Mutating a nanobody against a sulfurtransferase

The target is a sulfurtransferase: MSKSITIEGREIPLDKEGYLRNLDDWSPAVAEYMATSEDIDLTEAHWEVLRLLQDFYRQFELSPAMRPLVKYVGQQLGADKGRSIYLMQLFPPSPARVASKIAGLPKPTNCL

The starting nanobody, numbered sequentially along its chain: QVQLVESGGGLVQPGGSLRLSCAASGFTIKYMGTAWFRQAPGKEREGVSWLDWDGSKATYVDSVKDRFTISRHNANNTVYLQMNMLKPEDTAIYYCAANKYLWPAREESEYNYWGQGTQVTVSS

All structures and outcomes here are computed predictions, untested by experiment.

1. The binder's Met32 rests against target Pro28, while its Pro104 grazes target Arg51 and Arg58. Does binding rise after M32T and P104Q? Prediction: No, it falls. Thr32 only brushes Pro28, Gln104 makes no lasting contact, and binder Tyr101 loses a hydrogen bond to the backbone of target Leu23. The shorter threonine may cover the proline less well, but either mutation could be responsible.

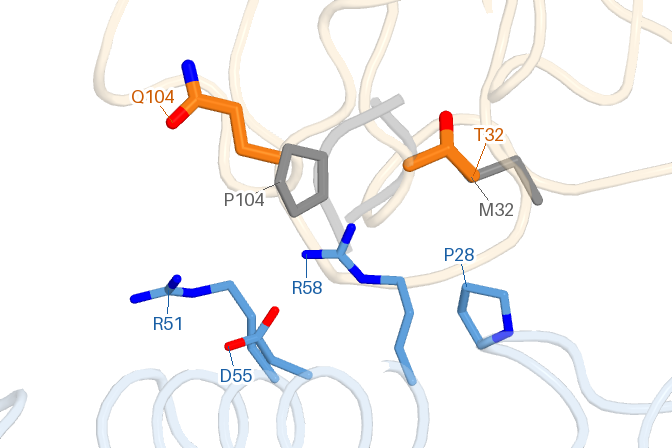
M32T and P104Q, with old side chains gray, new ones orange, and target Pro28, Arg51, Asp55 and Arg58 blue. Each close-up shows one of several predicted models, with close polar atoms joined by dashes; the text counts only contacts that most of the models share.

2. Asp52, in the binder's CDR2 loop, has no stable contact with the target. Claim: the D52L variant binds better than the running best, still the starting design. Agree or disagree? Prediction: Disagree; it binds far worse. Leu52 makes no stable contact either, so the contacts do not explain the drop. Possibly aspartate supports the loop's shape or suits the positive charge of nearby target Arg51.

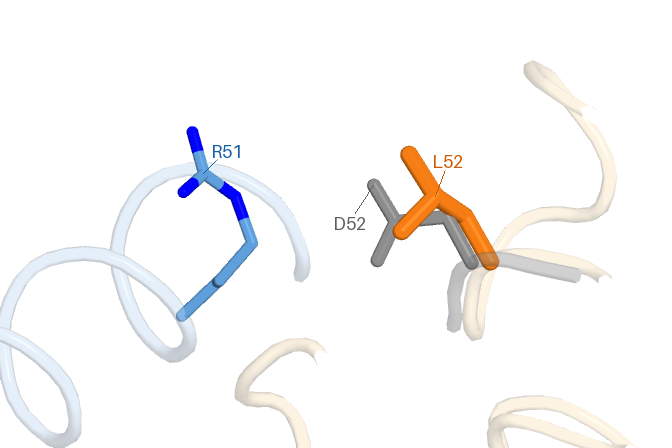
D52L, shown with target Arg51.

3. In CDR3, binder Tyr101 lies against target Leu23 and Trp26 and hydrogen bonds to Asp24 and the Leu23 backbone. What is the binding outcome of Y101G? Prediction: A large reduction. Gly101 merely skims target Trp26 and Gln54. Removing the ring takes away both packing and hydrogen bonds, and glycine probably loosens the loop too.

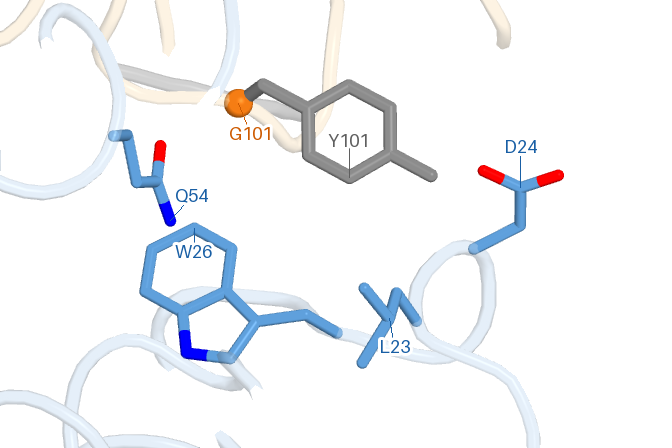
Y101G, with target Leu23, Asp24, Trp26 and Gln54.

4. Binder Gly26 lightly touches target Glu8, and binder Tyr101 covers the patch around target Trp26. Does G26N with Y101E improve binding? Prediction: No, it makes binding far worse. The nanobody cannot be placed reliably, so there are no new contacts to read. Trading an aromatic ring for a negative charge beside target Asp24 is a plausible cause, though G26N may contribute.

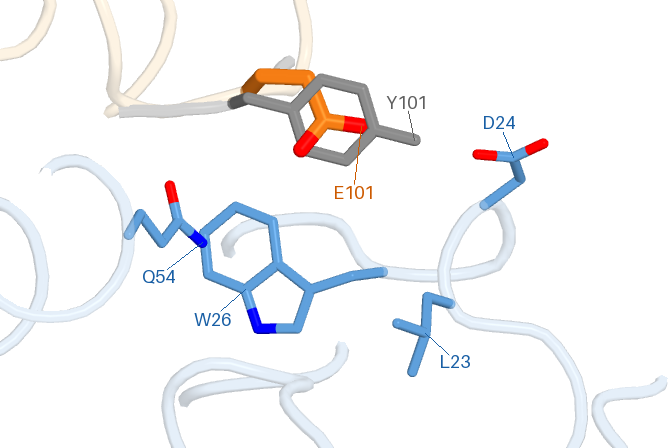
Y101E, with target Leu23, Asp24, Trp26 and Gln54.

5. Tyr31, in the binder's CDR1, sits against target Pro28, Glu44 and Trp47 and hydrogen bonds to Glu44. Binder Glu110 forms a salt bridge with target Arg58. Do Y31D and E110R together weaken or strengthen the association? Prediction: They weaken it greatly. No dependable binding geometry emerges. Arg110 would replace an attraction with a repulsion, and Asp31 would offer less packing surface, but their effects cannot be separated.

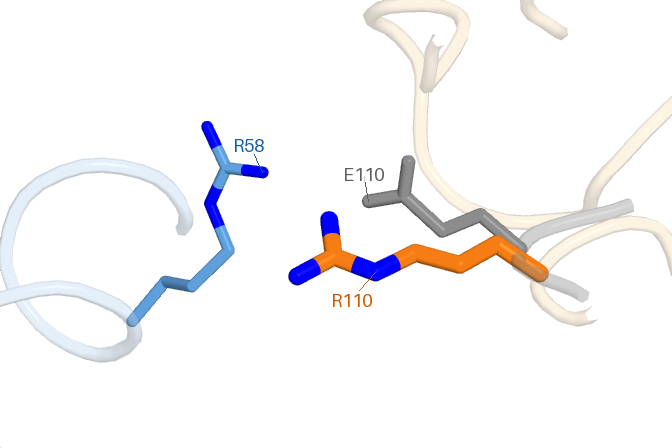
E110R, overlaid on the earlier design's pose, with target Arg58.

6. The binder's Tyr31 and Tyr101 lean on target Trp47 and Trp26, respectively. Can you tell whether Y31L with Y101V compromises binding? Prediction: Yes, severely. The modelled complex is too uncertain to show contacts. Leucine and valine are hydrophobic but lack tyrosine's flat ring and hydroxyl, which suggests that hydrophobicity alone is not enough at one or both positions.

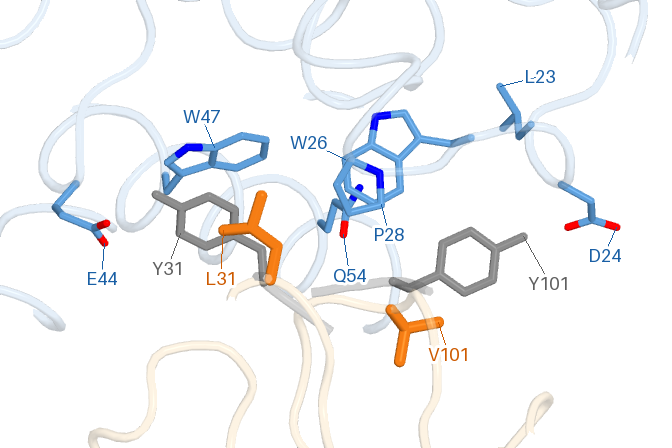
Y31L and Y101V, with target residues including Asp24, Trp26, Pro28, Glu44 and Trp47.

7. Asn112, late in the binder's CDR3, does not consistently touch the target. Does binding rise after N112D? Prediction: No, it stays about flat. Asp112 also stays clear of the target, so the added charge probably has little to act on. The starting design remains the running best.

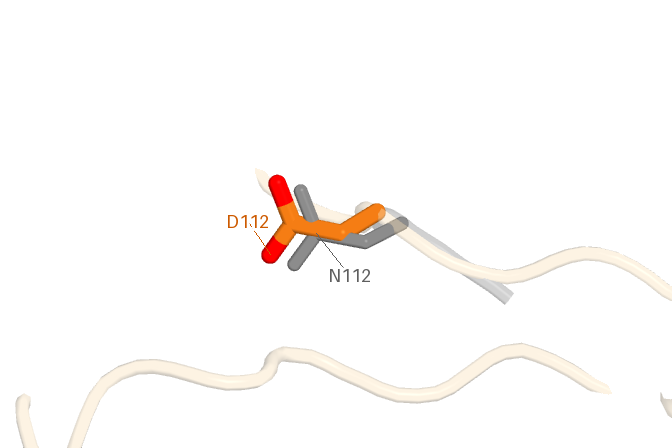
N112D, with no target residue close enough to draw.

8. Binder Thr28 hydrogen bonds through its backbone to target Glu8, and binder Lys30 grazes target Pro28. Claim: the variant with T28Y and K30E binds better than the running best. Agree or disagree? Prediction: Disagree; it binds worse. The backbone bond and the light touch both persist, leaving the decline unexplained by contacts. One possibility is that Glu30 is unwelcome near this acidic part of the target.

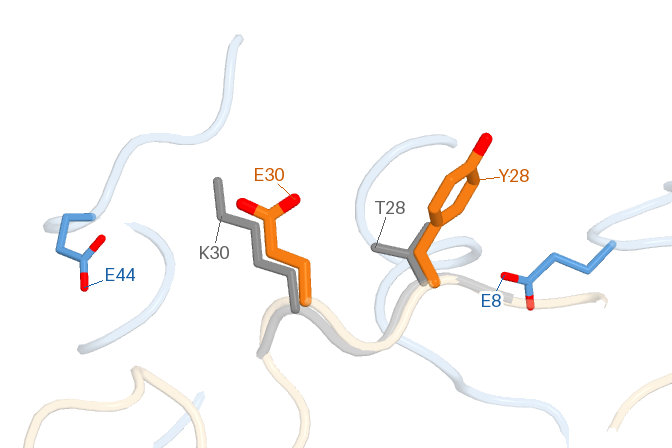
T28Y and K30E, with target Glu8 and Glu44.

9. Binder Thr34 has no regular partner on the target, whereas Tyr101 engages target Leu23, Asp24 and Trp26. What is the binding outcome of T34L with Y101W? Prediction: An improvement, and both mutations enter the running best. Trp101 gives up the tyrosine's hydrogen bonds and lies against target Asp24, Trp26 and Gln54. Binder Lys100 gains a hydrogen bond to the Trp26 backbone, while binder Trp53 loses its packing against target Arg51. The broader indole ring may fill this patch better, although Leu34, still out of contact, could help from within the nanobody.

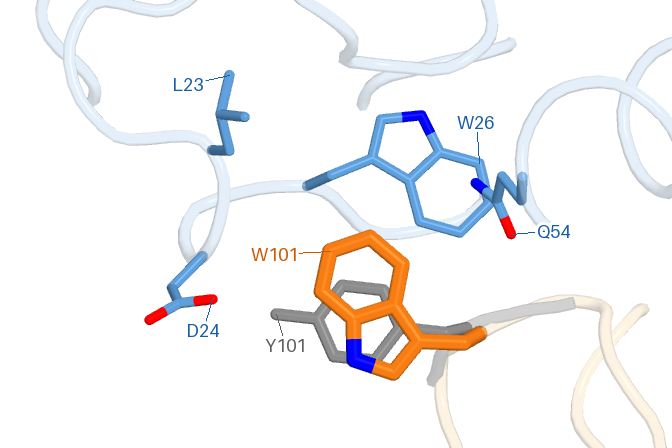
Y101W, with target Leu23, Asp24, Trp26 and Gln54.

10. Binder Ile29 makes no lasting target contact, and Pro104 only brushes target Arg58. Does I29L with P104F improve binding? Prediction: Yes, and both are carried forward. Leu29 remains out of contact and Phe104 still only brushes Arg58, but binder Trp53 now settles against target Glu48 and Arg51. The benefit may be indirect, through the way the loops sit, and cannot be assigned to either mutation alone.

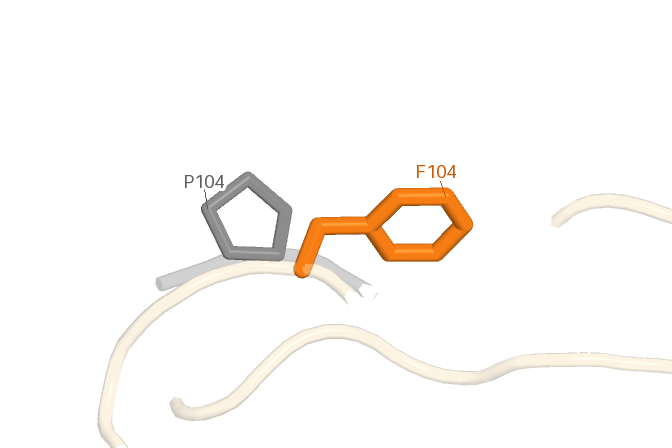
P104F, with no target residue near enough to draw.

11. Trp53, in the binder's CDR2, presses against Trp47, Glu48 and Arg51 on a target helix. Does W53Y weaken or strengthen the association? Prediction: It strengthens it, giving a new running best. Tyr53 keeps the packing with Trp47 and Arg51 but not Glu48. Target Arg51 gains a salt bridge with binder Asp52 and a hydrogen bond to the backbone of binder Leu102, while binder Tyr31 loses a hydrogen bond to Trp47. The smaller ring may fit the helix better and leave the arginine room to reach these partners.

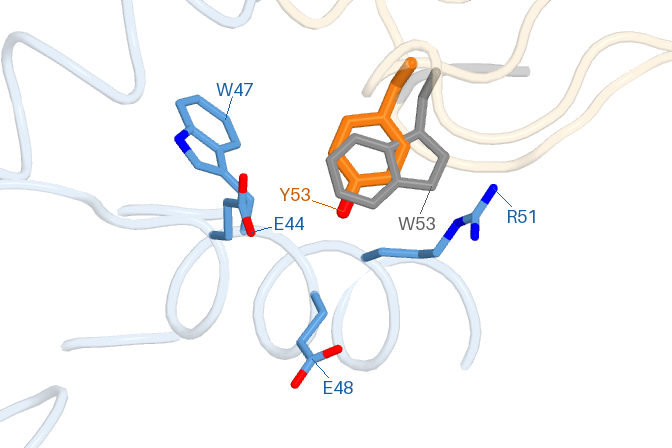
W53Y, with target Glu44, Trp47, Glu48 and Arg51.

12. Binder Leu102 nestles among target Trp26, Trp47, Leu50, Arg51 and Gln54, and its neighbor Trp103 lies along target Gln54 and Arg58. Can you tell whether L102E with W103F compromises binding? Prediction: Yes, badly. No trustworthy arrangement of the complex is found. Burying a charged glutamate in a largely hydrophobic pocket is the likely cost, though the smaller ring at 103 may add to it.

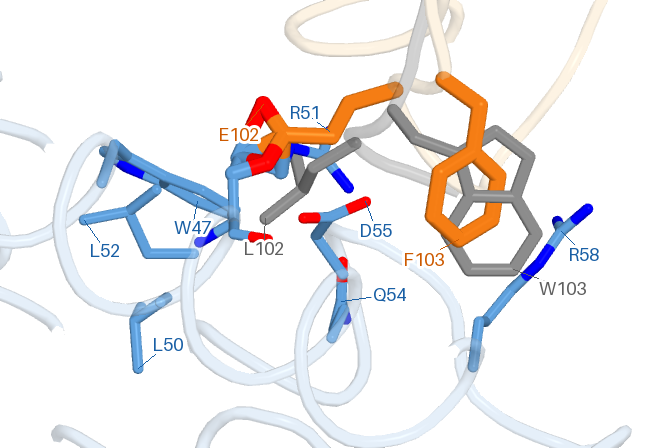
L102E and W103F, with target residues including Trp47, Leu50, Arg51, Gln54 and Arg58.

13. In the running best, Tyr31 rests on target Pro28 and Trp47. Does binding rise after Y31E? Prediction: No, it stays roughly level, and tyrosine is kept. Glu31 rests on the same residues, perhaps using the nonpolar stem of its side chain. At least in this background, the position seems not to need a ring, which cautions against blaming Y31D alone in design 5.

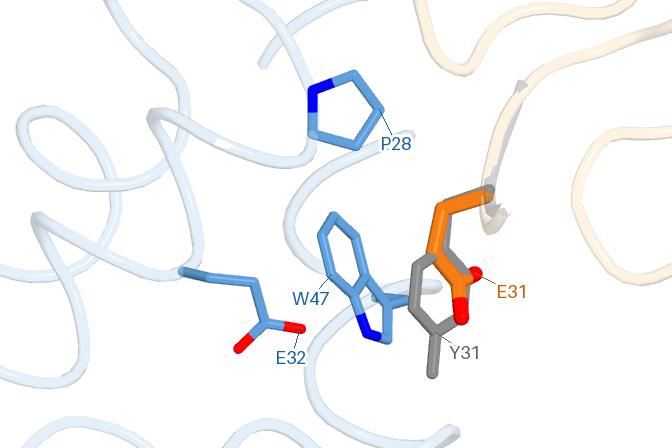
Y31E, with target Pro28, Glu32 and Trp47.

14. The backbone of binder Thr28 bonds to target Glu8, and binder Leu102 fills the pocket lined by target Trp26, Trp47 and Leu50. Claim: the variant with T28R and L102I binds better than the running best. Agree or disagree? Prediction: Disagree; it binds far worse. Arg28 keeps the backbone bond and adds a salt bridge to target Glu32, and Ile102 retains leucine's partners. However, binder Lys100 loses its packing and hydrogen bond with target Trp26. Isoleucine branches closer to the backbone and may distort CDR3, or Arg28 may shift the binder; the contacts only partly explain so large a drop.

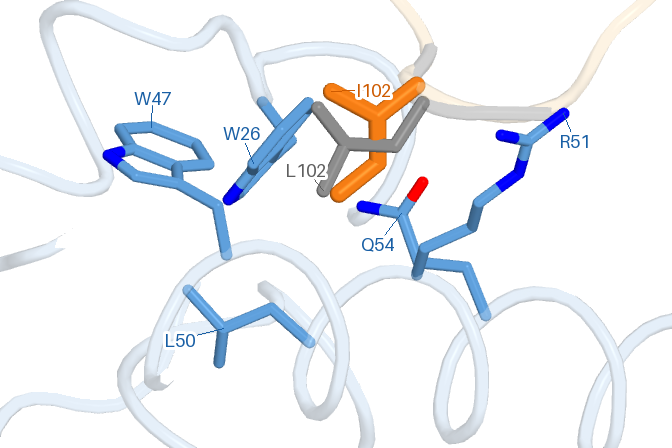
L102I, with target Trp26, Trp47, Leu50, Arg51 and Gln54.

15. Binder Tyr53 meets target Trp47 and Arg51, and binder Trp103 meets target Gln54 and Arg58. What is the binding outcome of Y53W with W103Y? Prediction: A reduction. Tyr103 keeps the same partners and Trp53 regains target Glu48, but Arg51 loses its bonds to binder Asp52 and the Leu102 backbone. This mirrors design 11, so the return to tryptophan probably accounts for some of the loss, with the effect of W103Y unresolved.

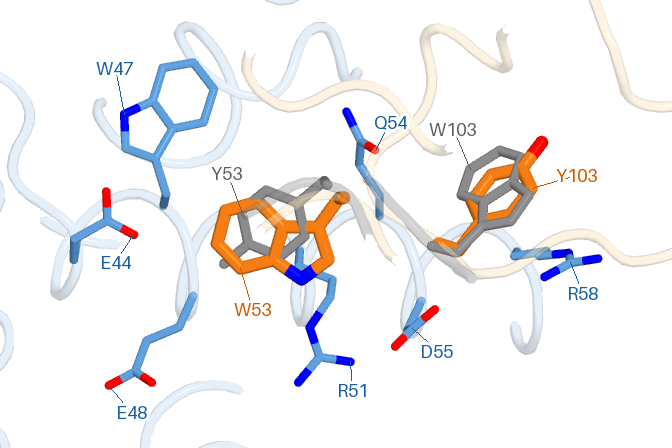
Y53W and W103Y, with target residues including Trp47, Glu48, Arg51, Gln54 and Arg58.

16. Binder Phe104 now has only a glancing contact with target Arg51. Does F104I improve binding? Prediction: No, it is roughly neutral, so phenylalanine stays. Ile104 grazes target Arg58 instead, and binder Thr28 gains a hydrogen bond to target Glu8. Arg51 again loses its bonds to binder Asp52 and Leu102, this time without evident cost, so those bonds may not be the whole reason Tyr53 is favored.

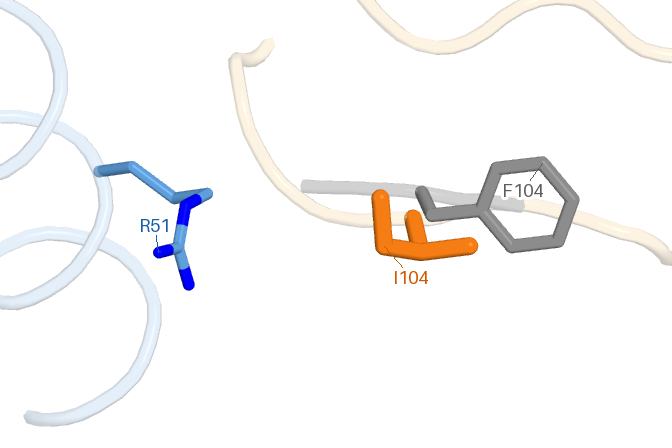
F104I, shown with target Arg51.

The best design overall is design 11, which carries I29L, T34L, W53Y, Y101W and P104F. It has a confidently modelled interface and is predicted to bind far better than the starting nanobody.

Its sequence: QVQLVESGGGLVQPGGSLRLSCAASGFTLKYMGLAWFRQAPGKEREGVSWLDYDGSKATYVDSVKDRFTISRHNANNTVYLQMNMLKPEDTAIYYCAANKWLWFAREESEYNYWGQGTQVTVSS

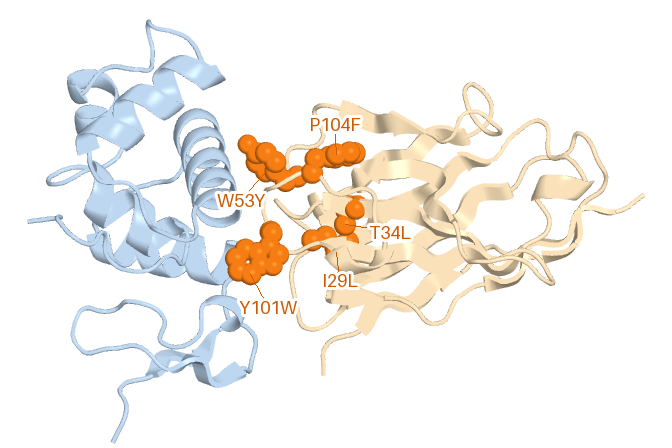
The final complex, with the target pale blue, the binder pale orange, and side chains that differ from the start as orange spheres.

The predictions favor a binder whose CDR3 covers the target surface around Trp26, Trp47, Leu50 and Gln54. That means a large aromatic residue at binder position 101, tryptophan in the best design, and leucine in the pocket at 102. On either side, binder Lys100 bonds to the target backbone and Trp103 lies against target Arg58, which also pairs with binder Glu110.

In CDR2, they favor tyrosine over tryptophan at 53 and aspartate at 52, both beside target Arg51. In CDR1, binder Tyr31 and Met32 cover target Pro28, with glutamate about as good at 31. Position 104 accepts phenylalanine or isoleucine, and the leucines at 29 and 34 accompany gains without being tested alone.

The clearest things to avoid are removing the side chain at 101 and putting leucine at 52. Paired mutations also warn against glutamate or valine at 101, glutamate or even isoleucine at 102, and a positive charge at 110.